# Fitting a nanobody to a DUF1330 domain-containing protein

The surface this nanobody covers on its target, a DUF1330 domain-containing protein from Stappiaceae, is largely helical, with neighboring strands and loops completing the patch. It mixes hydrophobic side chains with charges of both signs.

Target sequence: MKKGYIVARVQIHDPEGFKTYLDIGLPSLDRFGGRSLVLGGQYTTFEGQERERHVVIEFDSYQTALDCYNSPEYQAAAEIRKRYAETDLVVVEGT

Starting nanobody: QVQLQESGGGLVQAGGSLRLSCVASGRSISDYSTVWFRQAPGKERKFVAAIYKTYADYAESVKGRFTISRDNAKNTVHLQMNSLKPEDTAVYYCHSRDWFLGEEYWGKGTQVTVSS

Folding the sequences together gives this model.
Amino acid sequence: MKKGYIVARVQIHDPEGFKTYLDIGLPSLDRFGGRSLVLGGQYTTFEGQERERHVVIEFDSYQTALDCYNSPEYQAAAEIRKRYAETDLVVVEGT
Amino acid sequence: QVQLQESGGGLVQAGGSLRLSCVASGRSISDYSTVWFRQAPGKERKFVAAIYKTYADYAESVKGRFTISRDNAKNTVHLQMNSLKPEDTAVYYCHSRDWFLGEEYWGKGTQVTVSS
Repeated sequence: MKKGYIVARVQIHDPEGFKTYLDIGLPSLDRFGGRSLVLGGQYTTFEGQERERHVVIEFDSYQTALDCYNSPEYQAAAEIRKRYAETDLVVVEGT
Repeated sequence: QVQLQESGGGLVQAGGSLRLSCVASGRSISDYSTVWFRQAPGKERKFVAAIYKTYADYAESVKGRFTISRDNAKNTVHLQMNSLKPEDTAVYYCHSRDWFLGEEYWGKGTQVTVSS
């Protein structure tokens, strides 16, 4: 079964506010079985705009990742995230 | 070092109740989400309930029957399981994750068996 992914690059303006987003969003990620493969690890930016945090969350399928992102609970958390961080975020199917 | 220890499992008749506990050491539960998962033999581990601060969430299959709560003074999360069904039979795991730093901790699990 092909997996699904949330892939994000984040620039944090307010670390305390960003932590609030994480705290509110955590039940949604756990509820949908999200597994972190990359979560703010060491990075080197070779091309494109620099971002300070990189995230890859794996789900059992593309649709599961979409359902998580679109869930009311995650969307409420995402509104908080957008106030305190700039994010490039995509849901994508793996191989 | 963060450690999670579950307790409160056992054998109970259908319709009965059990109260599970997850005691954390090495970190305060007030700063992190705590999640209960369960795994029936030969099945994948499934989400049951989660708590963070005032937020609680439940799998649809347990809503209205299970209640998650916490006692910050004892650094303990509880799962009250009422109206138990044979389908609730599983090993129940306590889980804590730091979504910022990526640290992840699991308890060893406690067996819950619900007989007809």

Every structure here, and every gain, loss or tie, is a computed estimate, with nothing measured. Residues are numbered sequentially along each chain, not by an antibody scheme. Each trial makes swaps in the binding loops (CDRs) of the incumbent, the best design so far.

## Trial 1

Problem: The starting nanobody has no reliable placement on the target, so its contacts are unknown. What happens when L101R puts a positive charge in CDR3?

Solution: The swap is computed to be unfavorable. The variant cannot be placed reliably either, so no contact explains the loss.

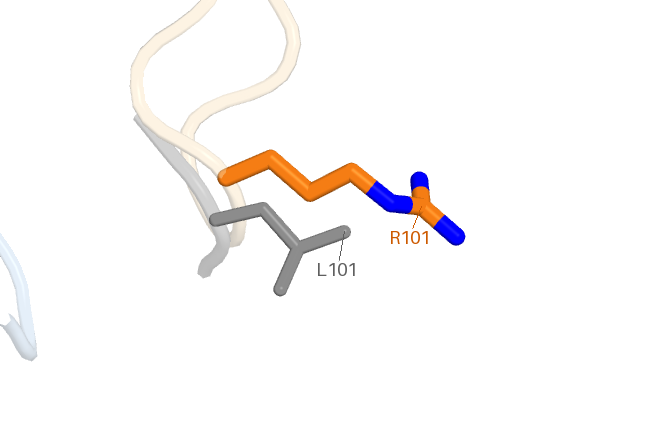
L101R, with the old side chain gray and the new one orange; target residues, blue in these close-ups, are too distant to be drawn. In every panel, a dashed line is a polar contact in that particular model; a bond that most other predictions lack is treated as absent in the text.

## Trial 2

Problem: S33L in CDR1 and Y55I in CDR2 replace two hydroxyl-bearing residues, neither with a known partner. Do branched hydrocarbons serve better?

Solution: The variant is predicted to bind more weakly. Its position remains uncertain, and so does the cause.

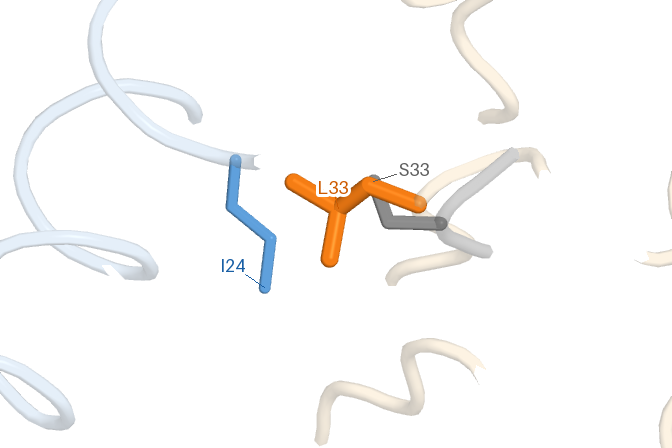
S33L near target I24, with the old binder overlaid on the new pose.

## Trial 3

Problem: With still no contacts to go on, what do you expect from Y55R, F100Y and L101P, which add a charge, a hydroxyl and a backbone constraint?

Solution: Together they are computed to be unfavorable. No dependable binding geometry emerges to show why.

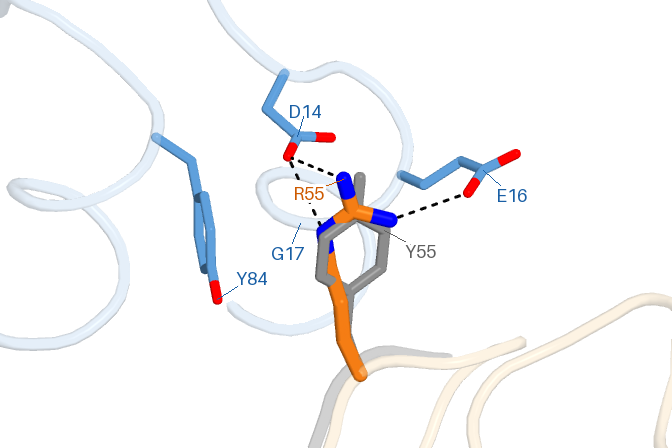
Y55R with target D14, E16, G17 and Y84, the old binder overlaid on the new pose.

## Trial 4

Problem: D98T removes a negative charge from CDR3, and F100L removes an aromatic ring. Neither has an established partner, so are they missed?

Solution: Weaker binding is predicted. The complex stays unresolved, and the two effects cannot be separated.

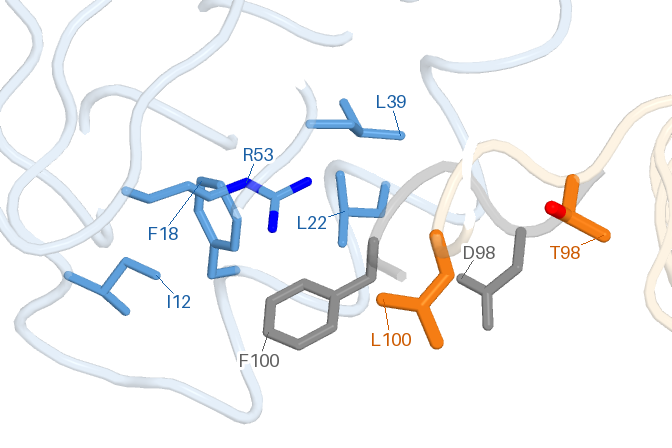
F100L and D98T with target I12, F18, L22, L39 and R53.

## Trial 5

Problem: Y52H and Y55F alter two CDR2 rings, while G102I adds bulk to CDR3. How does the unplaced nanobody respond?

Solution: It is predicted to bind more weakly, again without trustworthy contacts to interpret.

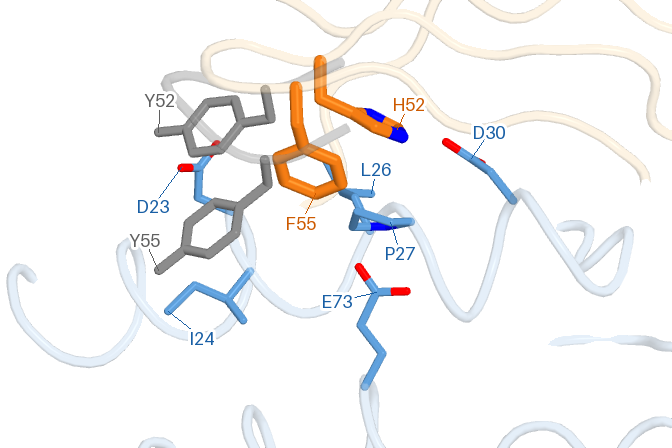
Y52H and Y55F with target D23, I24, L26, P27, D30 and E73.

## Trial 6

Problem: V35I and Y52W enlarge side chains in CDR1 and CDR2, and F100G removes one from CDR3. Does redistributing bulk help?

Solution: The set is computed to be unfavorable and settles into no clear position. The starting design remains the incumbent.

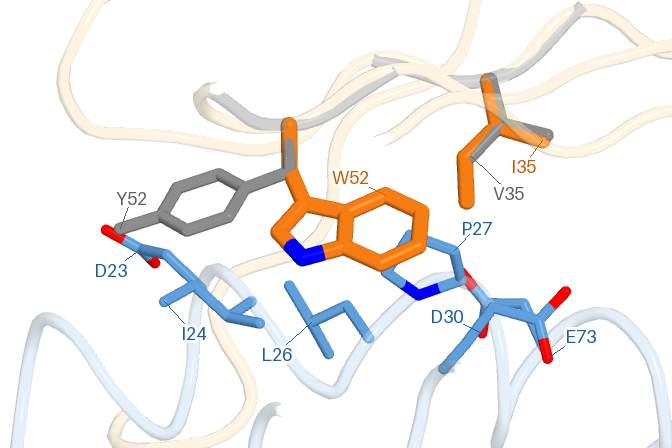
Y52W and V35I with target D23, I24, L26, P27, D30 and E73, the old binder overlaid on the new pose.

## Trial 7

Problem: Y52M and T54V remove two CDR2 hydroxyls, and F100W enlarges a CDR3 ring. None of the old residues has a known partner. What follows?

Solution: The variant is predicted to bind more tightly and becomes the incumbent, now with a defined pose. Binder M52 rests against target D23 and P27, and V54 against target I24. Binder W100 nestles among target I12, F18, L22 and R53, also forming a backbone hydrogen bond with R53. The broad indole plausibly suits this mostly hydrophobic cluster, though the three swaps share the credit.

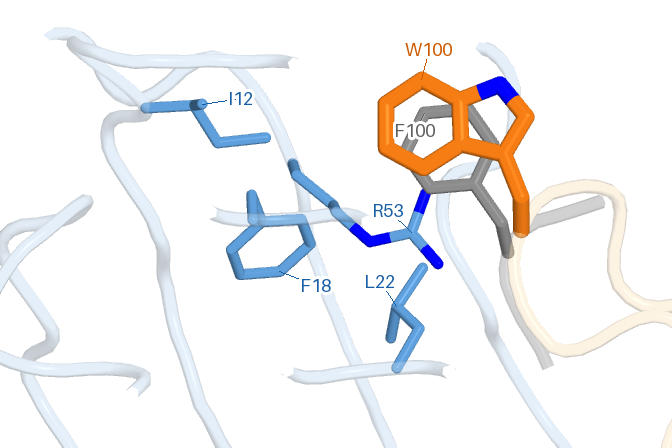
F100W with target I12, F18, L22 and R53.

## Trial 8

Problem: Binder K53 forms a salt bridge with target D23, binder W100 occupies the cluster around target F18, and binder E104 hydrogen-bonds to target S36. What do K53Y, W100Y and E104N do?

Solution: They are computed to be strongly unfavorable, and the defined pose disappears. Losing a charge pair while shrinking the ring may remove too much support at once.

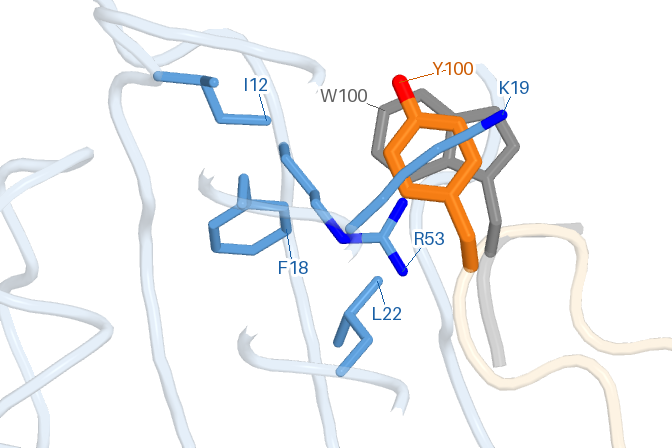
W100Y with target I12, F18, K19, L22 and R53.

## Trial 9

Problem: Binder D57 forms a salt bridge with target R31. Binder W99 lies against target L22, L26, L29 and L39, with a backbone hydrogen bond to R53, and binder G102 grazes L39. How do D57N, W99P and G102E fare?

Solution: The computed effect is about neutral, so the incumbent stays. In a shifted pose, N57 brushes target S28 and E73, P99 keeps target L22 and L26, and E102 leans on target L39. Binder K53 releases target D23, binder S33 hydrogen-bonds to it instead, and binder V35 moves from target D30 to P27. The new contacts may offset the lost ones.

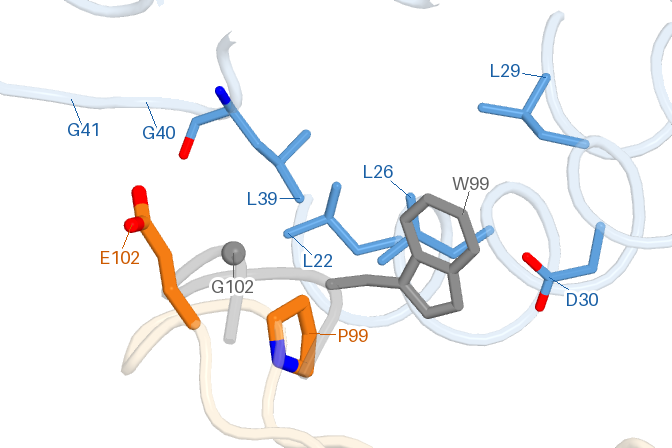
W99P and G102E with target L22, L26, L29, D30, L39, G40 and G41.

## Trial 10

Problem: Binder Y55 sits against target P27, D57 pairs with target R31, and L101 skims target L39. What comes of Y55Q, D57K and L101Q?

Solution: The variant is predicted to bind far more weakly and loses its reliable placement. Repulsion between K57 and target R31 could contribute, although this trial does not isolate it.

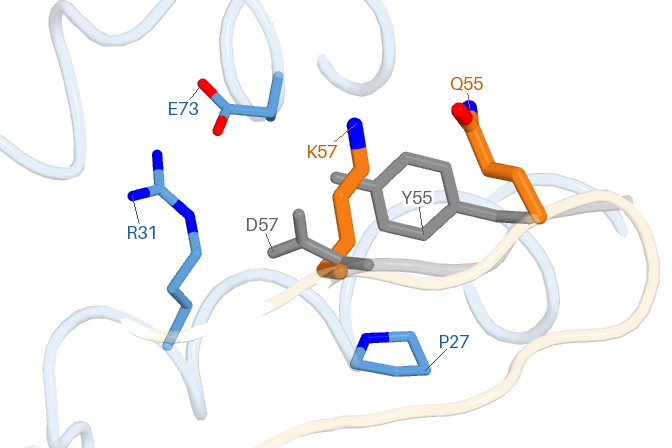
Y55Q and D57K with target P27, R31 and E73.

## Trial 11

Problem: Binder D57 and R97 form salt bridges with target R31 and D30, respectively, while binder G102 just reaches target L39. What about D57E, R97F and G102R?

Solution: This set is computed to be highly unfavorable, leaving no credible pose. D57E preserves its charge, so suspicion falls more on the lost R97 bridge or the bulky new R102, but any of the three could matter.

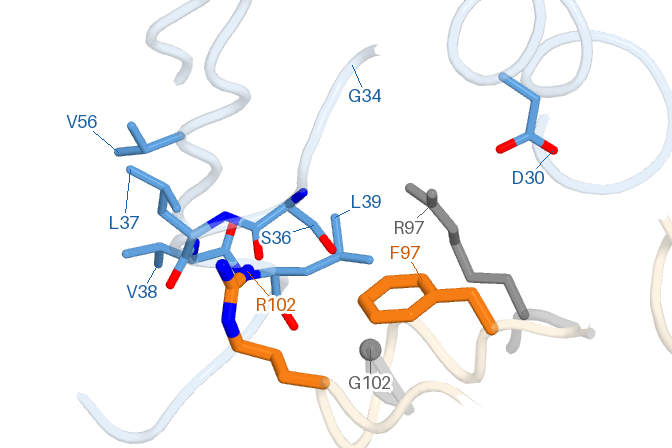
R97F and G102R overlaid on the earlier design's pose, with target D30, G34, S36, L37, V38, L39 and V56.

## Trial 12

Problem: D57N, L101P and E104R alter the salt bridge to target R31, the light touch on L39 and the hydrogen bond to S36. Where does that leave binding?

Solution: Much weaker binding is predicted, with no dependable pose. D57N also appears in the neutral trial 9, hinting that the proline or the charge reversal in CDR3 is the greater burden.

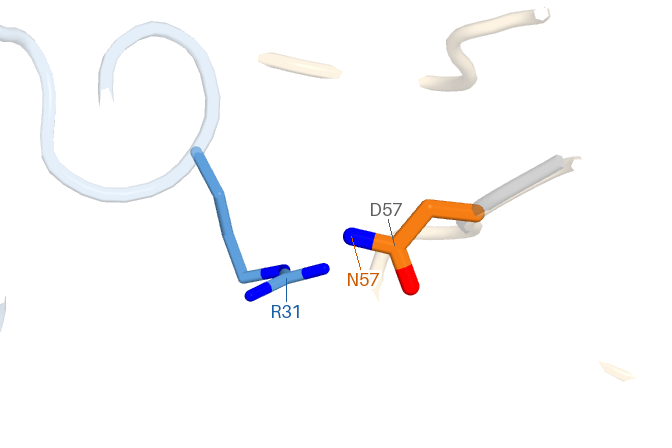
D57N beside target R31, with the variant overlaid on the earlier design's pose.

## Trial 13

Problem: Y55G deletes the ring lying on target P27, and L101S shrinks a side chain at the edge of target L39. What does this trimming do?

Solution: The pair is computed to be favorable and is carried forward. G55 has no lasting contact, and S101 still grazes target L39. Binder F37 now meets target D30, D57 presses against target R31, and R97 hydrogen-bonds to target S36. Target D23 loses its M52 contact and K53 salt bridge. Less bulk may let the binder settle closer around target D30 and R31.

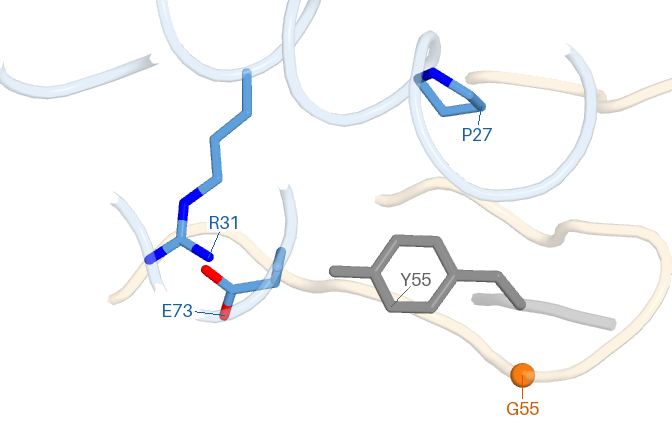
Y55G with target P27, R31 and E73.

## Trial 14

Problem: Binder I29, in CDR1, has no persistent target contact. Does moving its side-chain branch with I29L matter?

Solution: Predicted binding is essentially unchanged, and the swap is not kept. The new leucine also lacks a steady partner. Binder K53 regains its bridge to target D23 while D57 loses packing against target R31, possibly an even trade.

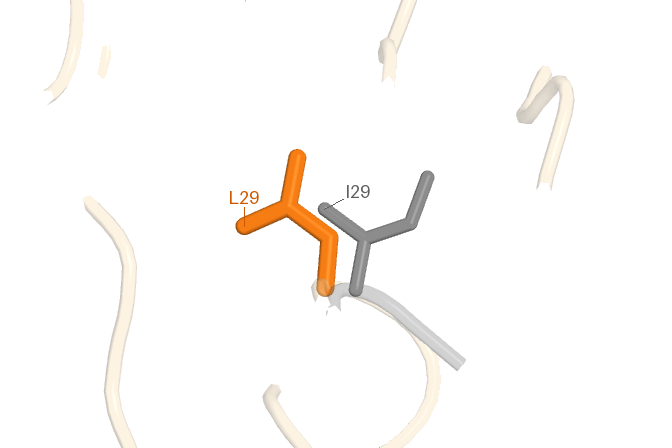
I29L, with the old binder overlaid on the new pose and no target residue near enough to draw.

## Trial 15

Problem: I29L returns, joined by D57S and W99I. Binder D57 pairs with target R31 but sits near the like-charged E73. Binder W99 covers the target's leucines and makes a backbone hydrogen bond with R53. What is the net effect?

Solution: The design is predicted to bind more tightly, and all three swaps enter the incumbent. S57 hydrogen-bonds to target R31, and I99 contacts target K19, L22 and L26. Binder M52 gains target D23 and I24, while W100 trades packing on target R53 for P15. Serine may keep hold of R31 without repelling E73, though its contribution is not isolated.

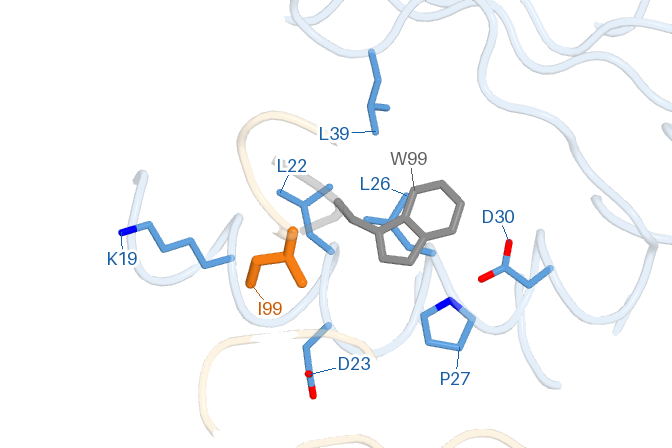
W99I with target K19, L22, D23, L26, P27, D30 and L39.

## Trial 16

Problem: S30A and Y32L change CDR1 residues without stable contacts, and I99W restores tryptophan where isoleucine touches target K19, L22 and L26. Which way does this go?

Solution: The combination is computed to be favorable and becomes the incumbent. A30 and L32 find no steady partners. W99 spreads over target L22, G25, L26 and L29 and recovers the backbone hydrogen bond with R53. Binder V35 meets target D30. Binder K53 forms a salt bridge and a backbone-to-backbone hydrogen bond with target D23, which M52 releases, and W100 leaves target P15. Broader coverage by the indole is a plausible reason, but the CDR1 swaps may also contribute.

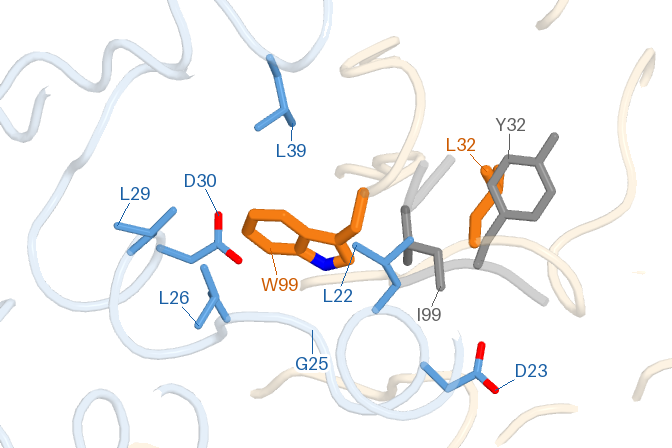
I99W and Y32L with target L22, D23, G25, L26, L29, D30 and L39.

## Trial 17

Problem: Binder D31 makes no sustained contact with the target. Does removing its side chain with D31G change anything?

Solution: Tighter binding is predicted, and the swap is kept. G31 has no steady partner either, and binder R97 loses its hydrogen bond to target S36, so the contacts do not explain the gain. Greater backbone freedom or reduced negative charge might.

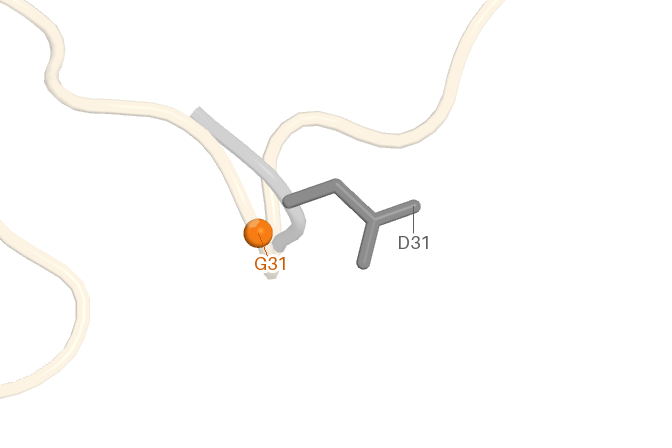
D31G, with no target residue close enough to draw.

## What this target wants from a binder

The design from trial 17 is the overall best, with a confidently modelled interface and far tighter predicted binding than the start. It carries I29L, S30A, D31G, Y32L, Y52M, T54V, Y55G, D57S, F100W and L101S.

Final nanobody: QVQLQESGGGLVQAGGSLRLSCVASGRSLAGLSTVWFRQAPGKERKFVAAIMKVGASYAESVKGRFTISRDNAKNTVHLQMNSLKPEDTAVYYCHSRDWWSGEEYWGKGTQVTVSS

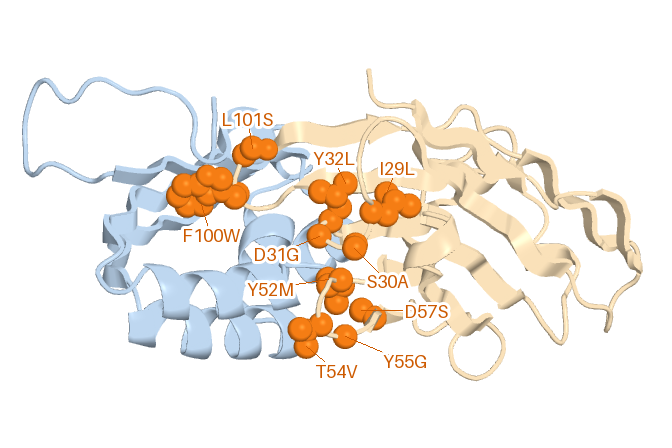
The whole final complex, with the target pale blue, the binder pale orange and side chains that differ from the start as orange spheres.

The predictions favor large hydrophobic rings in CDR3: W100 against target I12, F18, L22 and R53, and W99 across target G25, L26, L29 and L39, each with a backbone hydrogen bond to R53. Position 99 has some latitude, since proline and isoleucine are tolerated alongside other swaps. In CDR2, nonpolar M52 and V54 cover the stretch around target I24, while the backbones of K53 and V54 bond to that of target D23.

Around target D30 and R31, the predictions favor matched polar partners: positive R97 for D30, and small, neutral S57, which hydrogen-bonds to both target R31 and E73. Binder V35, F37 and F47 supply the surrounding packing, and binder Y58 adds a backbone hydrogen bond to R31.

Glycine is favored at binder position 31, as are small residues at 55 and 101 taken together. The combinations to avoid are those that remove or reverse the charges of binder K53, R97 or E104, or put lysine at 57. They bring the largest predicted losses, although none of those swaps is tested alone.